Researcher: The target is a CBM2 domain-containing protein from Micromonosporaceae.

Target sequence: MGAWSVDTPDVRGTYRVVQSFRDGFIGEILIKNTAGSDRAWTVRLDFPAGVGELRNQWLEGQPQPVFTQVDGEFVWRSTVDVRPGSTVSLRFQFGRVNAAPVPSVCTVNDAPCAFP

Starting minibinder: MLSKRELAREYARALRRGERDEELLEQLKNYPGVSAVFVDEDYGIQLVVNEDGIYRLFDAFELDD

Folding the sequences together gives this model.
């Protein structure tokens, strides 16, 4: 087993579609802190062409993160750290899609999201 | 004045009758604290509600005030 860095992410994201509607969908990135201390997080999300426009976004049951768009990429930064072992649910609503709602970019603290 | 739950239920009832009550939808969208309104495939109404900066998704069928 050669030498390897300790780069296993302490903060992990899992992407899924929560609910589909006739004119859009709600997606979720479930953000889990597996570290032994509080962690801030940054989410980057983008989709291929054909996914509709972002209509709403929120952190379910939590204080809201800071949301920005950088070169078309959606970016959220936490305002409250996630406690050890805890999970938060970042949700977003997109309009009608002409493509599968699968991200082309999905990261939490630069680690790729898992897909179920 | 109807509560957000009552407005959501009235809108759902109208949809089940085949009616698009745009005034009720606008009242829901503009109801204090409501940030989004979703209609599911069974004409259920879901709301995203902001209470003191905390956002939650609520299913109007399951709200019991």

All structures and binding outcomes here are computed predictions, and none has been measured.

The first round changes the binder's Gln46 to Glu, Tyr55 to Trp, Arg56 to Ser and Leu57 to Phe. Gln46 hydrogen-bonds to target Gln19, while the others, on the binder's third strand, lie along target Trp58, Glu60, Gly61 and Gln64. What happens?

Modeller: The set is computed to be unfavorable, so the starting design remains the current lead. No reliable binding position emerges, and no single mutation can be blamed.

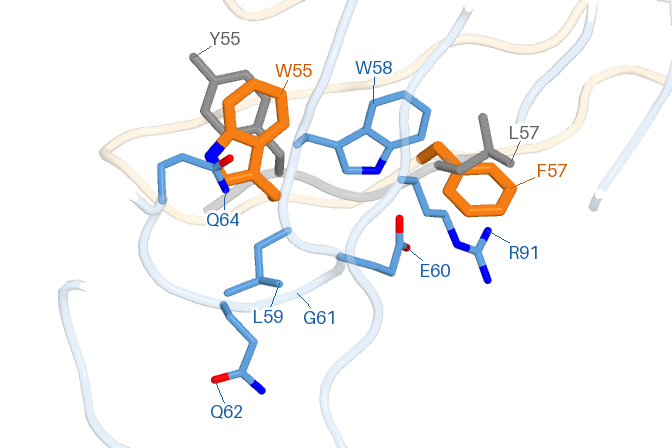
Tyr55 to Trp and Leu57 to Phe, overlaid on the earlier pose near target Trp58 and Glu60, with old side chains gray, new ones orange and target residues blue. The close-ups each come from a single predicted structure, whose polar contacts are dashed; the text counts only contacts that most of the models share.

Researcher: What about Leu57 to Met alone? The leucine rests on target Trp58, and its backbone hydrogen-bonds to target Glu60.

Modeller: That is computed to be favorable and becomes the current lead. Methionine keeps both contacts and adds target Ile26, probably because its flexible, unbranched chain reaches further across this hydrophobic patch. Binder Gln46 still touches target Gln19 but loses its hydrogen bond.

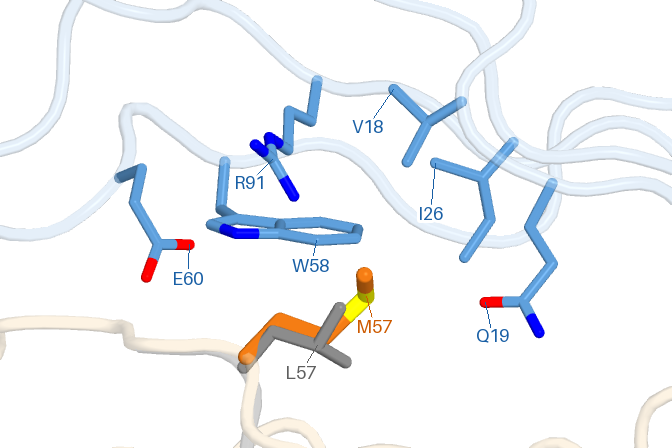
Leu57 to Met beside target Ile26, Trp58 and Glu60.

Researcher: Next come Phe38 to Tyr, Val39 to Leu, Ile54 to Val and Tyr55 to Gln. On the first strand, Phe38 contacts target Phe21, Ile26, Trp58 and Gln93, and Val39 grazes Phe21. Ile54 covers the target's Gly61 to Pro63 loop, and Tyr55 meets its Trp58, Gly61 and Gln64.

Modeller: Together they are computed to be strongly unfavorable. The complex becomes uncertain, perhaps because two contact regions are disturbed at once.

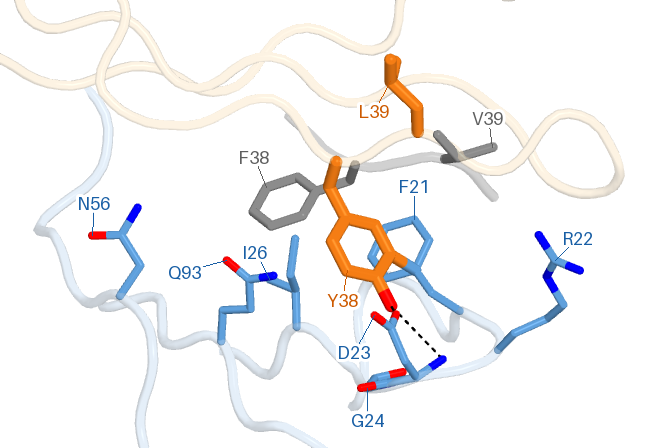
Phe38 to Tyr and Val39 to Leu near target Phe21, Ile26 and Gln93.

Researcher: And Val39 to Ile, Glu41 to Val, Gln46 to Met and Val48 to Phe? Val39 brushes target Phe21, and Glu41, in a loop, has no lasting contact. On the second strand, Gln46 touches target Gln19 and Val48 touches target Trp58.

Modeller: This round is computed to be unfavorable. Ile39 loses contact, Val41 skims target Arg22 and Met46 stays on Gln19. Phe48 reaches target Asn56 and Trp58, but binder Phe38 leaves Trp58, so the added ring may crowd its neighbor.

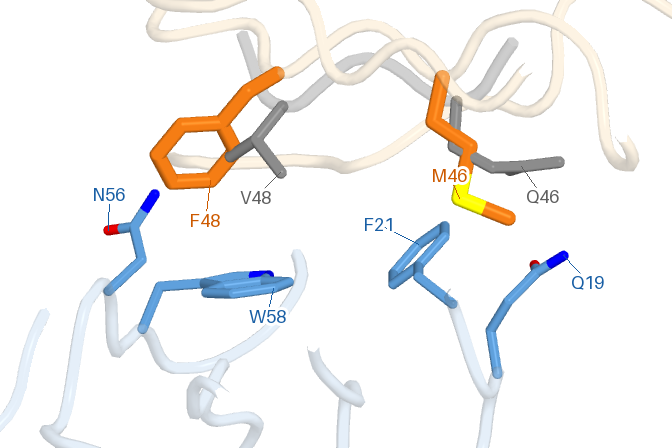
Val48 to Phe and Gln46 to Met with target Gln19, Asn56 and Trp58.

Researcher: Suppose we change Gln46 to Ala and Asn50 to Glu. Only Gln46 contacts the target, at Gln19.

Modeller: The pair is computed to be neutral, and the current lead stands. Neither new residue holds a contact, suggesting that the glutamine contributes little here.

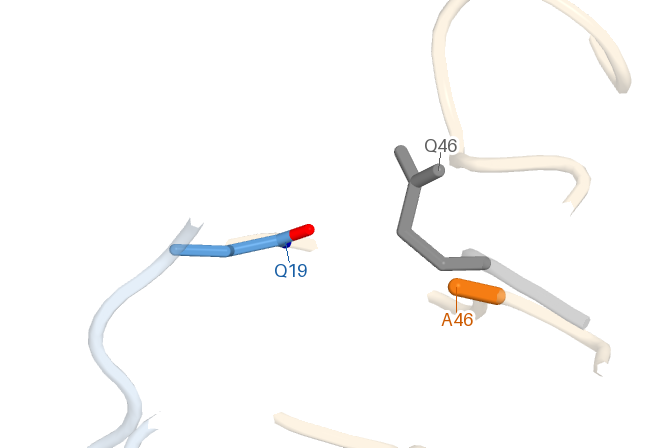
Gln46 to Ala beside target Gln19.

Researcher: How about Phe38 to Met, Val39 to Met, Asp40 to His and Ile54 to Asn? The first three all touch target Phe21, with Phe38 also reaching Ile26, Trp58 and Gln93. Ile54 lies on the target's Gly61 loop.

Modeller: They are computed to be highly unfavorable, leaving no trustworthy arrangement. Polar asparagine may cover that loop poorly, though the other mutations could matter as much.

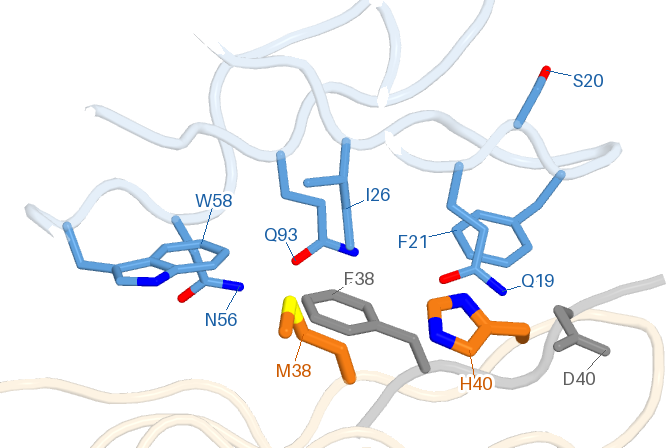
Phe38 to Met and Asp40 to His near target Phe21, Ile26 and Trp58.

Researcher: Now take Arg16 to Asn and Tyr55 to Lys. Arg16, in the first helix, has no steady contact. Tyr55 leans on target Trp58 and Gln64 and pairs its backbone with target Gly61.

Modeller: Computed to be favorable, both join the current lead. Lys55 preserves those contacts, Asn16 makes none, and binder Gln46 regains its hydrogen bond to target Gln19. Lysine's long hydrocarbon stem can plausibly replace the ring against tryptophan, but the mutations share the credit.

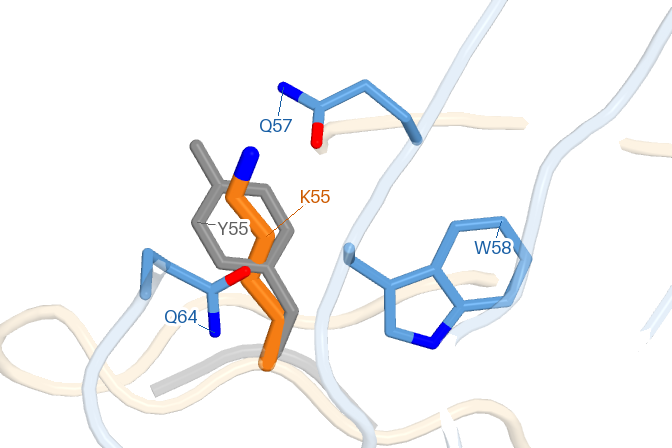
Tyr55 to Lys with target Gln57, Trp58 and Gln64.

Researcher: What does Arg56 to Tyr do? The arginine lies against target Glu60 and Gly61.

Modeller: It is computed to be strongly unfavorable, and the binder has no dependable placement. A flexible, positive side chain may suit the neighborhood of acidic Glu60 better than a neutral ring.

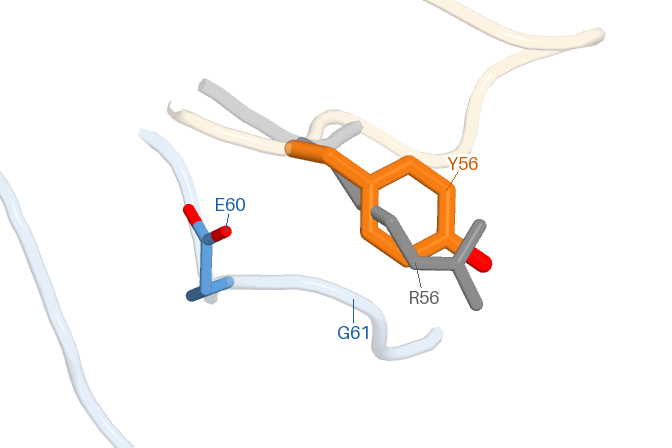
Arg56 to Tyr beside target Glu60 and Gly61.

Researcher: Then Ala12 to Val in the first helix, with Ile45 to Phe on the second strand? Neither consistently touches the target.

Modeller: That pairing is computed to be unfavorable. Neither replacement reaches the target, so the contacts offer no explanation.

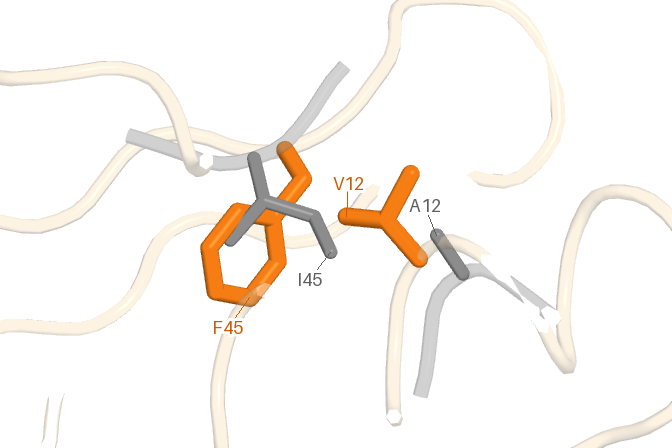
Ala12 to Val and Ile45 to Phe, with the old binder overlaid on the new pose and no target residue close enough to draw.

Researcher: Consider Phe38 to Thr and Gln46 to Ala. Phe38 spans target Phe21, Ile26, Trp58 and Gln93, and Gln46 hydrogen-bonds to target Gln19.

Modeller: The result is computed to be unfavorable. Thr38 retains only Phe21, and Ala46 just brushes Gln19 and Phe21. Both side chains shrink, and apparently nothing here replaces the lost contacts.

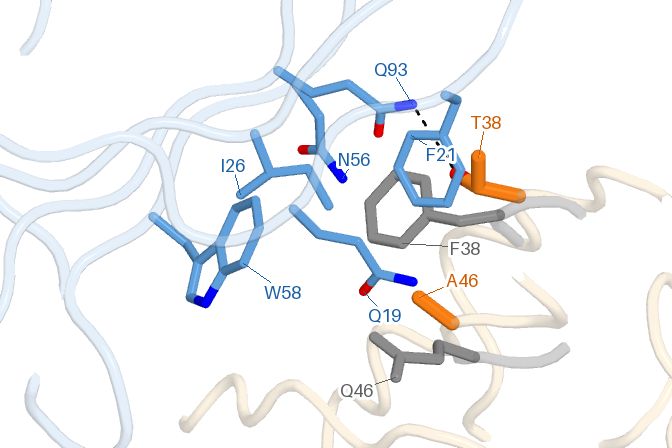
Phe38 to Thr and Gln46 to Ala near target Gln19, Phe21 and Gln93.

Researcher: And Arg56 to Ala, at the position against target Glu60 and Gly61?

Modeller: This too is computed to be strongly unfavorable, with no convincing complex. Since small and bulky replacements both fare badly, arginine's charge or reach probably matters.

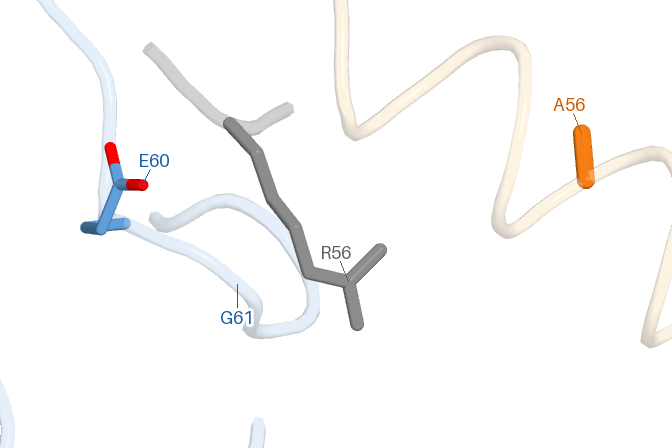
Arg56 to Ala, overlaid on the earlier pose by target Glu60 and Gly61.

Researcher: Next are Phe38 to Met, Gln46 to Val, Lys55 to Arg and Met57 to Gln. Phe38 and Met57 both contact target Ile26 and Trp58, Lys55 also lies on Trp58, and Gln46 bonds to target Gln19.

Modeller: The combination is computed to be unfavorable. Arg55 gains a hydrogen bond to the backbone of target Gln57, and the binder's Gln57 gains one to target Arg91. However, that glutamine loses Ile26, Met38 loses Trp58 and Val46 only grazes Gln19 and Ile26. The new bonds seemingly cannot repay those losses.

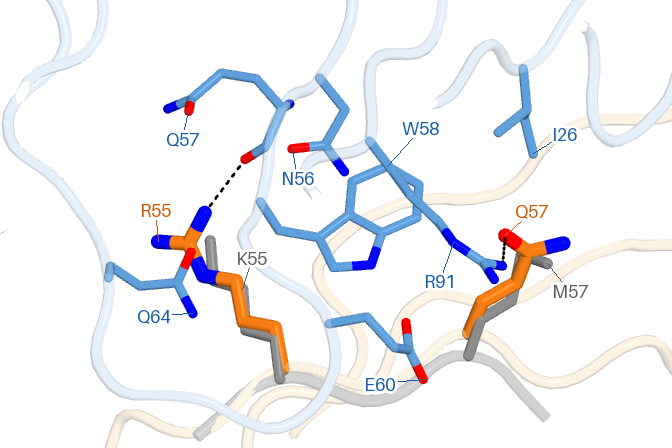
Lys55 to Arg and Met57 to Gln with target Gln57, Trp58 and Arg91.

Researcher: What about Ala36 to Ser, Phe38 to Thr, Ile45 to Phe and Gln46 to Ala? Ala36, on the first strand, grazes target Asn56, and Ile45 has no stable contact. Phe38 covers the target's patch from Phe21 to Trp58, and Gln46 bonds to its Gln19.

Modeller: This set is computed to be strongly favorable and becomes the current lead. Binder Ser35 and Ser36 hydrogen-bond to target Asn56, Thr38 to target Gln93, and the Phe45 backbone to target Gln19. Thr38 and Ala46 rest on target Phe21, while binder Glu41 reaches target Arg22 and Met57 reaches target Val18.

Three of these mutations appeared in earlier losing rounds, so context matters. The smaller side chains may let the strands settle closer, with new hydrogen bonds securing them. Ser36 is the only new ingredient, but it is not tested alone.

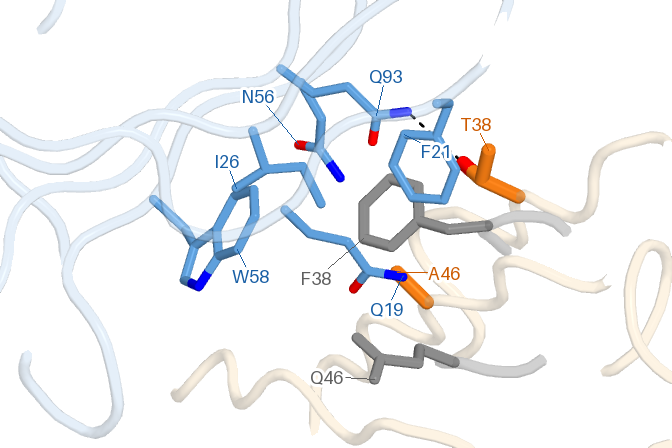
Phe38 to Thr and Gln46 to Ala among target Gln19, Phe21 and Gln93.

Researcher: Now Phe45 to Trp, Ile54 to Leu, Arg56 to Thr and Met57 to Trp. Phe45 bonds through its backbone to target Gln19, Ile54 and Arg56 touch the target's Gly61 loop, and Met57 contacts its Val18, Ile26, Trp58 and Glu60.

Modeller: These are computed to be highly unfavorable, and the binder's position becomes unclear. Losing Arg56 could suffice, judging by earlier rounds, though the tryptophans may also be too bulky.

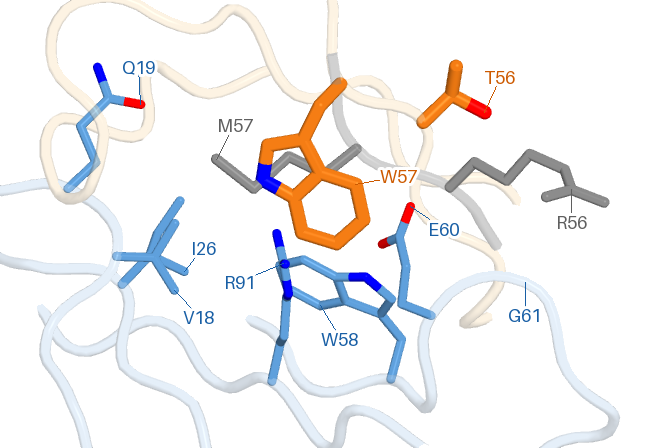
Met57 to Trp and Arg56 to Thr, overlaid on the earlier pose near target Ile26, Trp58 and Glu60.

Researcher: How do Glu41 to Lys and Val48 to Met fare? Glu41 forms a salt bridge with target Arg22, and Val48 sits on target Trp58.

Modeller: They are computed to be strongly unfavorable. Lys41 scarcely meets Arg22, as expected for like charges. Met48 stays on Trp58, but both serine bonds to target Asn56 disappear, as does Met57's contact with target Val18. Charge reversal and added bulk may both contribute.

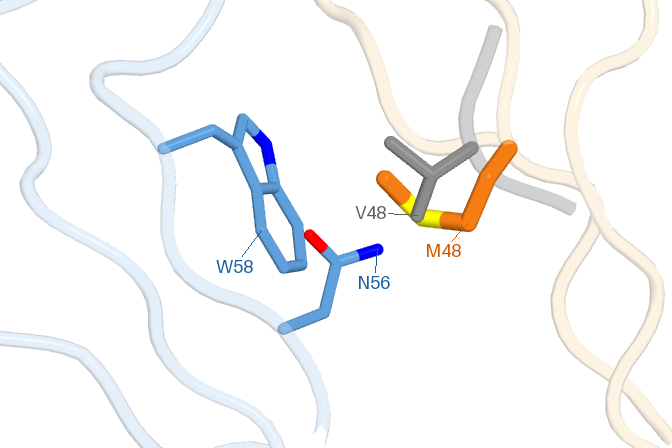
Val48 to Met beside target Asn56 and Trp58.

Researcher: And Gly44 to Glu? This second-strand glycine lightly touches target Gln19 and Phe21.

Modeller: Alone, it is computed to be strongly unfavorable. The binder shifts, and Glu44 holds no contact. Binder Asp40 and Asp42 form salt bridges with target Arg55, and Tyr43 bonds to target Asp23. That apparently fails to offset losing the serine bonds to target Asn56 and Thr38's contact with target Phe21.

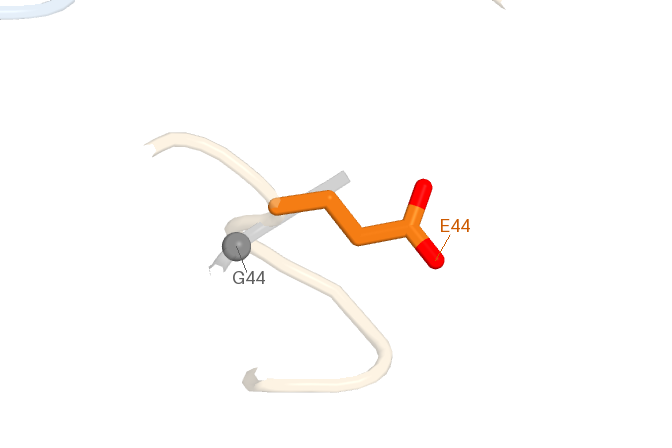
Gly44 to Glu, with the old binder overlaid on the new pose and no target residue near enough to show.

Researcher: What if Gly44 to Glu comes with Phe61 to Glu? The glycine again skims target Gln19 and Phe21, while Phe61, in the third helix, has no steady contact.

Modeller: Together they are computed to be favorable, giving a new current lead. Glu44 hydrogen-bonds to Gln19 and lies against Phe21, while binder Asp40 and Asp42 contact target Arg22. Glu61 makes the difference from the previous round, yet holds no target contact, so the contacts do not explain its effect.

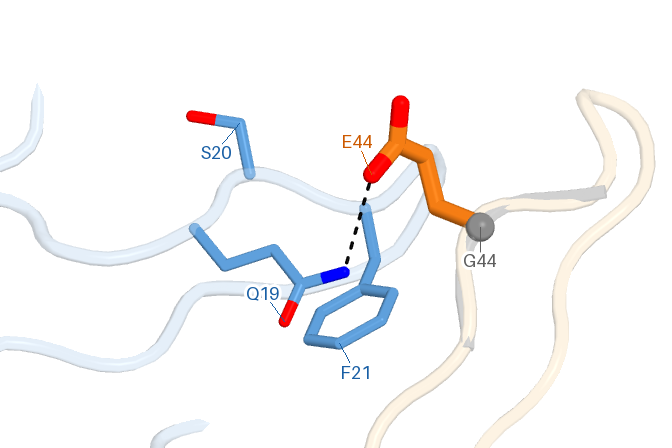
Gly44 to Glu with target Gln19, Ser20 and Phe21.

Researcher: What about Ala46 to Leu, where the alanine sits against target Phe21?

Modeller: It is computed to be strongly unfavorable. Leu46 makes no lasting contact, and binder Asp40 and Asp42 pull away from target Arg22. The closer fit probably no longer has room for a large residue here.

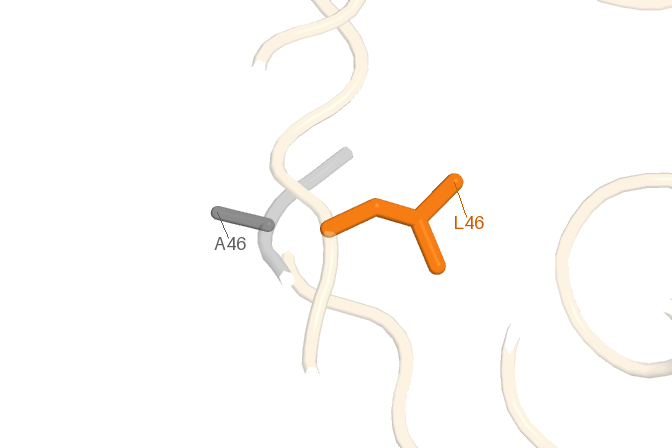
Ala46 to Leu, with the old binder overlaid on the new pose and no target residue within drawing range.

Researcher: Which design is best overall?

Modeller: The one from round seventeen, computed to be far more favorable than the start, with a confidently predicted interface. It carries Asn16, Ser36, Thr38, Glu44, Phe45, Ala46, Lys55, Met57 and Glu61.

Final sequence: MLSKRELAREYARALNRGERDEELLEQLKNYPGVSSVTVDEDYEFALVVNEDGIKRMFDAEELDD

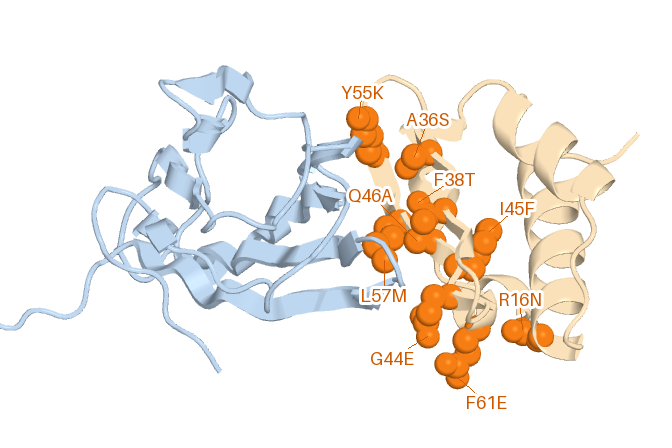
The final complex, with the target pale blue, the binder pale orange and side chains that differ from the start as orange spheres.

Researcher: What does this target want from a binder?

Modeller: The predictions favor a three-stranded face covering target Phe21, Ile26 and Trp58. Flexible, hydrophobic Met57 and compact Val48 meet Trp58, as does the long stem of Lys55. Ile54 and Arg56 lie along the target's Gly61 loop, and the backbone at binder positions 55 and 57 bonds to Gly61 and Glu60.

Against target Phe21, they favor small Thr38 and Ala46, provided hydrogen bonds accompany them: Ser35 and Ser36 to target Asn56, Thr38 to target Gln93, and the Phe45 backbone to target Gln19. Acidic binder residues suit target Arg22, while Glu44 helps only alongside Glu61.

They disfavor replacing Arg56 or putting leucine at position 46 of the final design. With less certainty, since these changes come in groups, they also disfavor enlarging Val48 or placing a positive charge opposite target Arg22.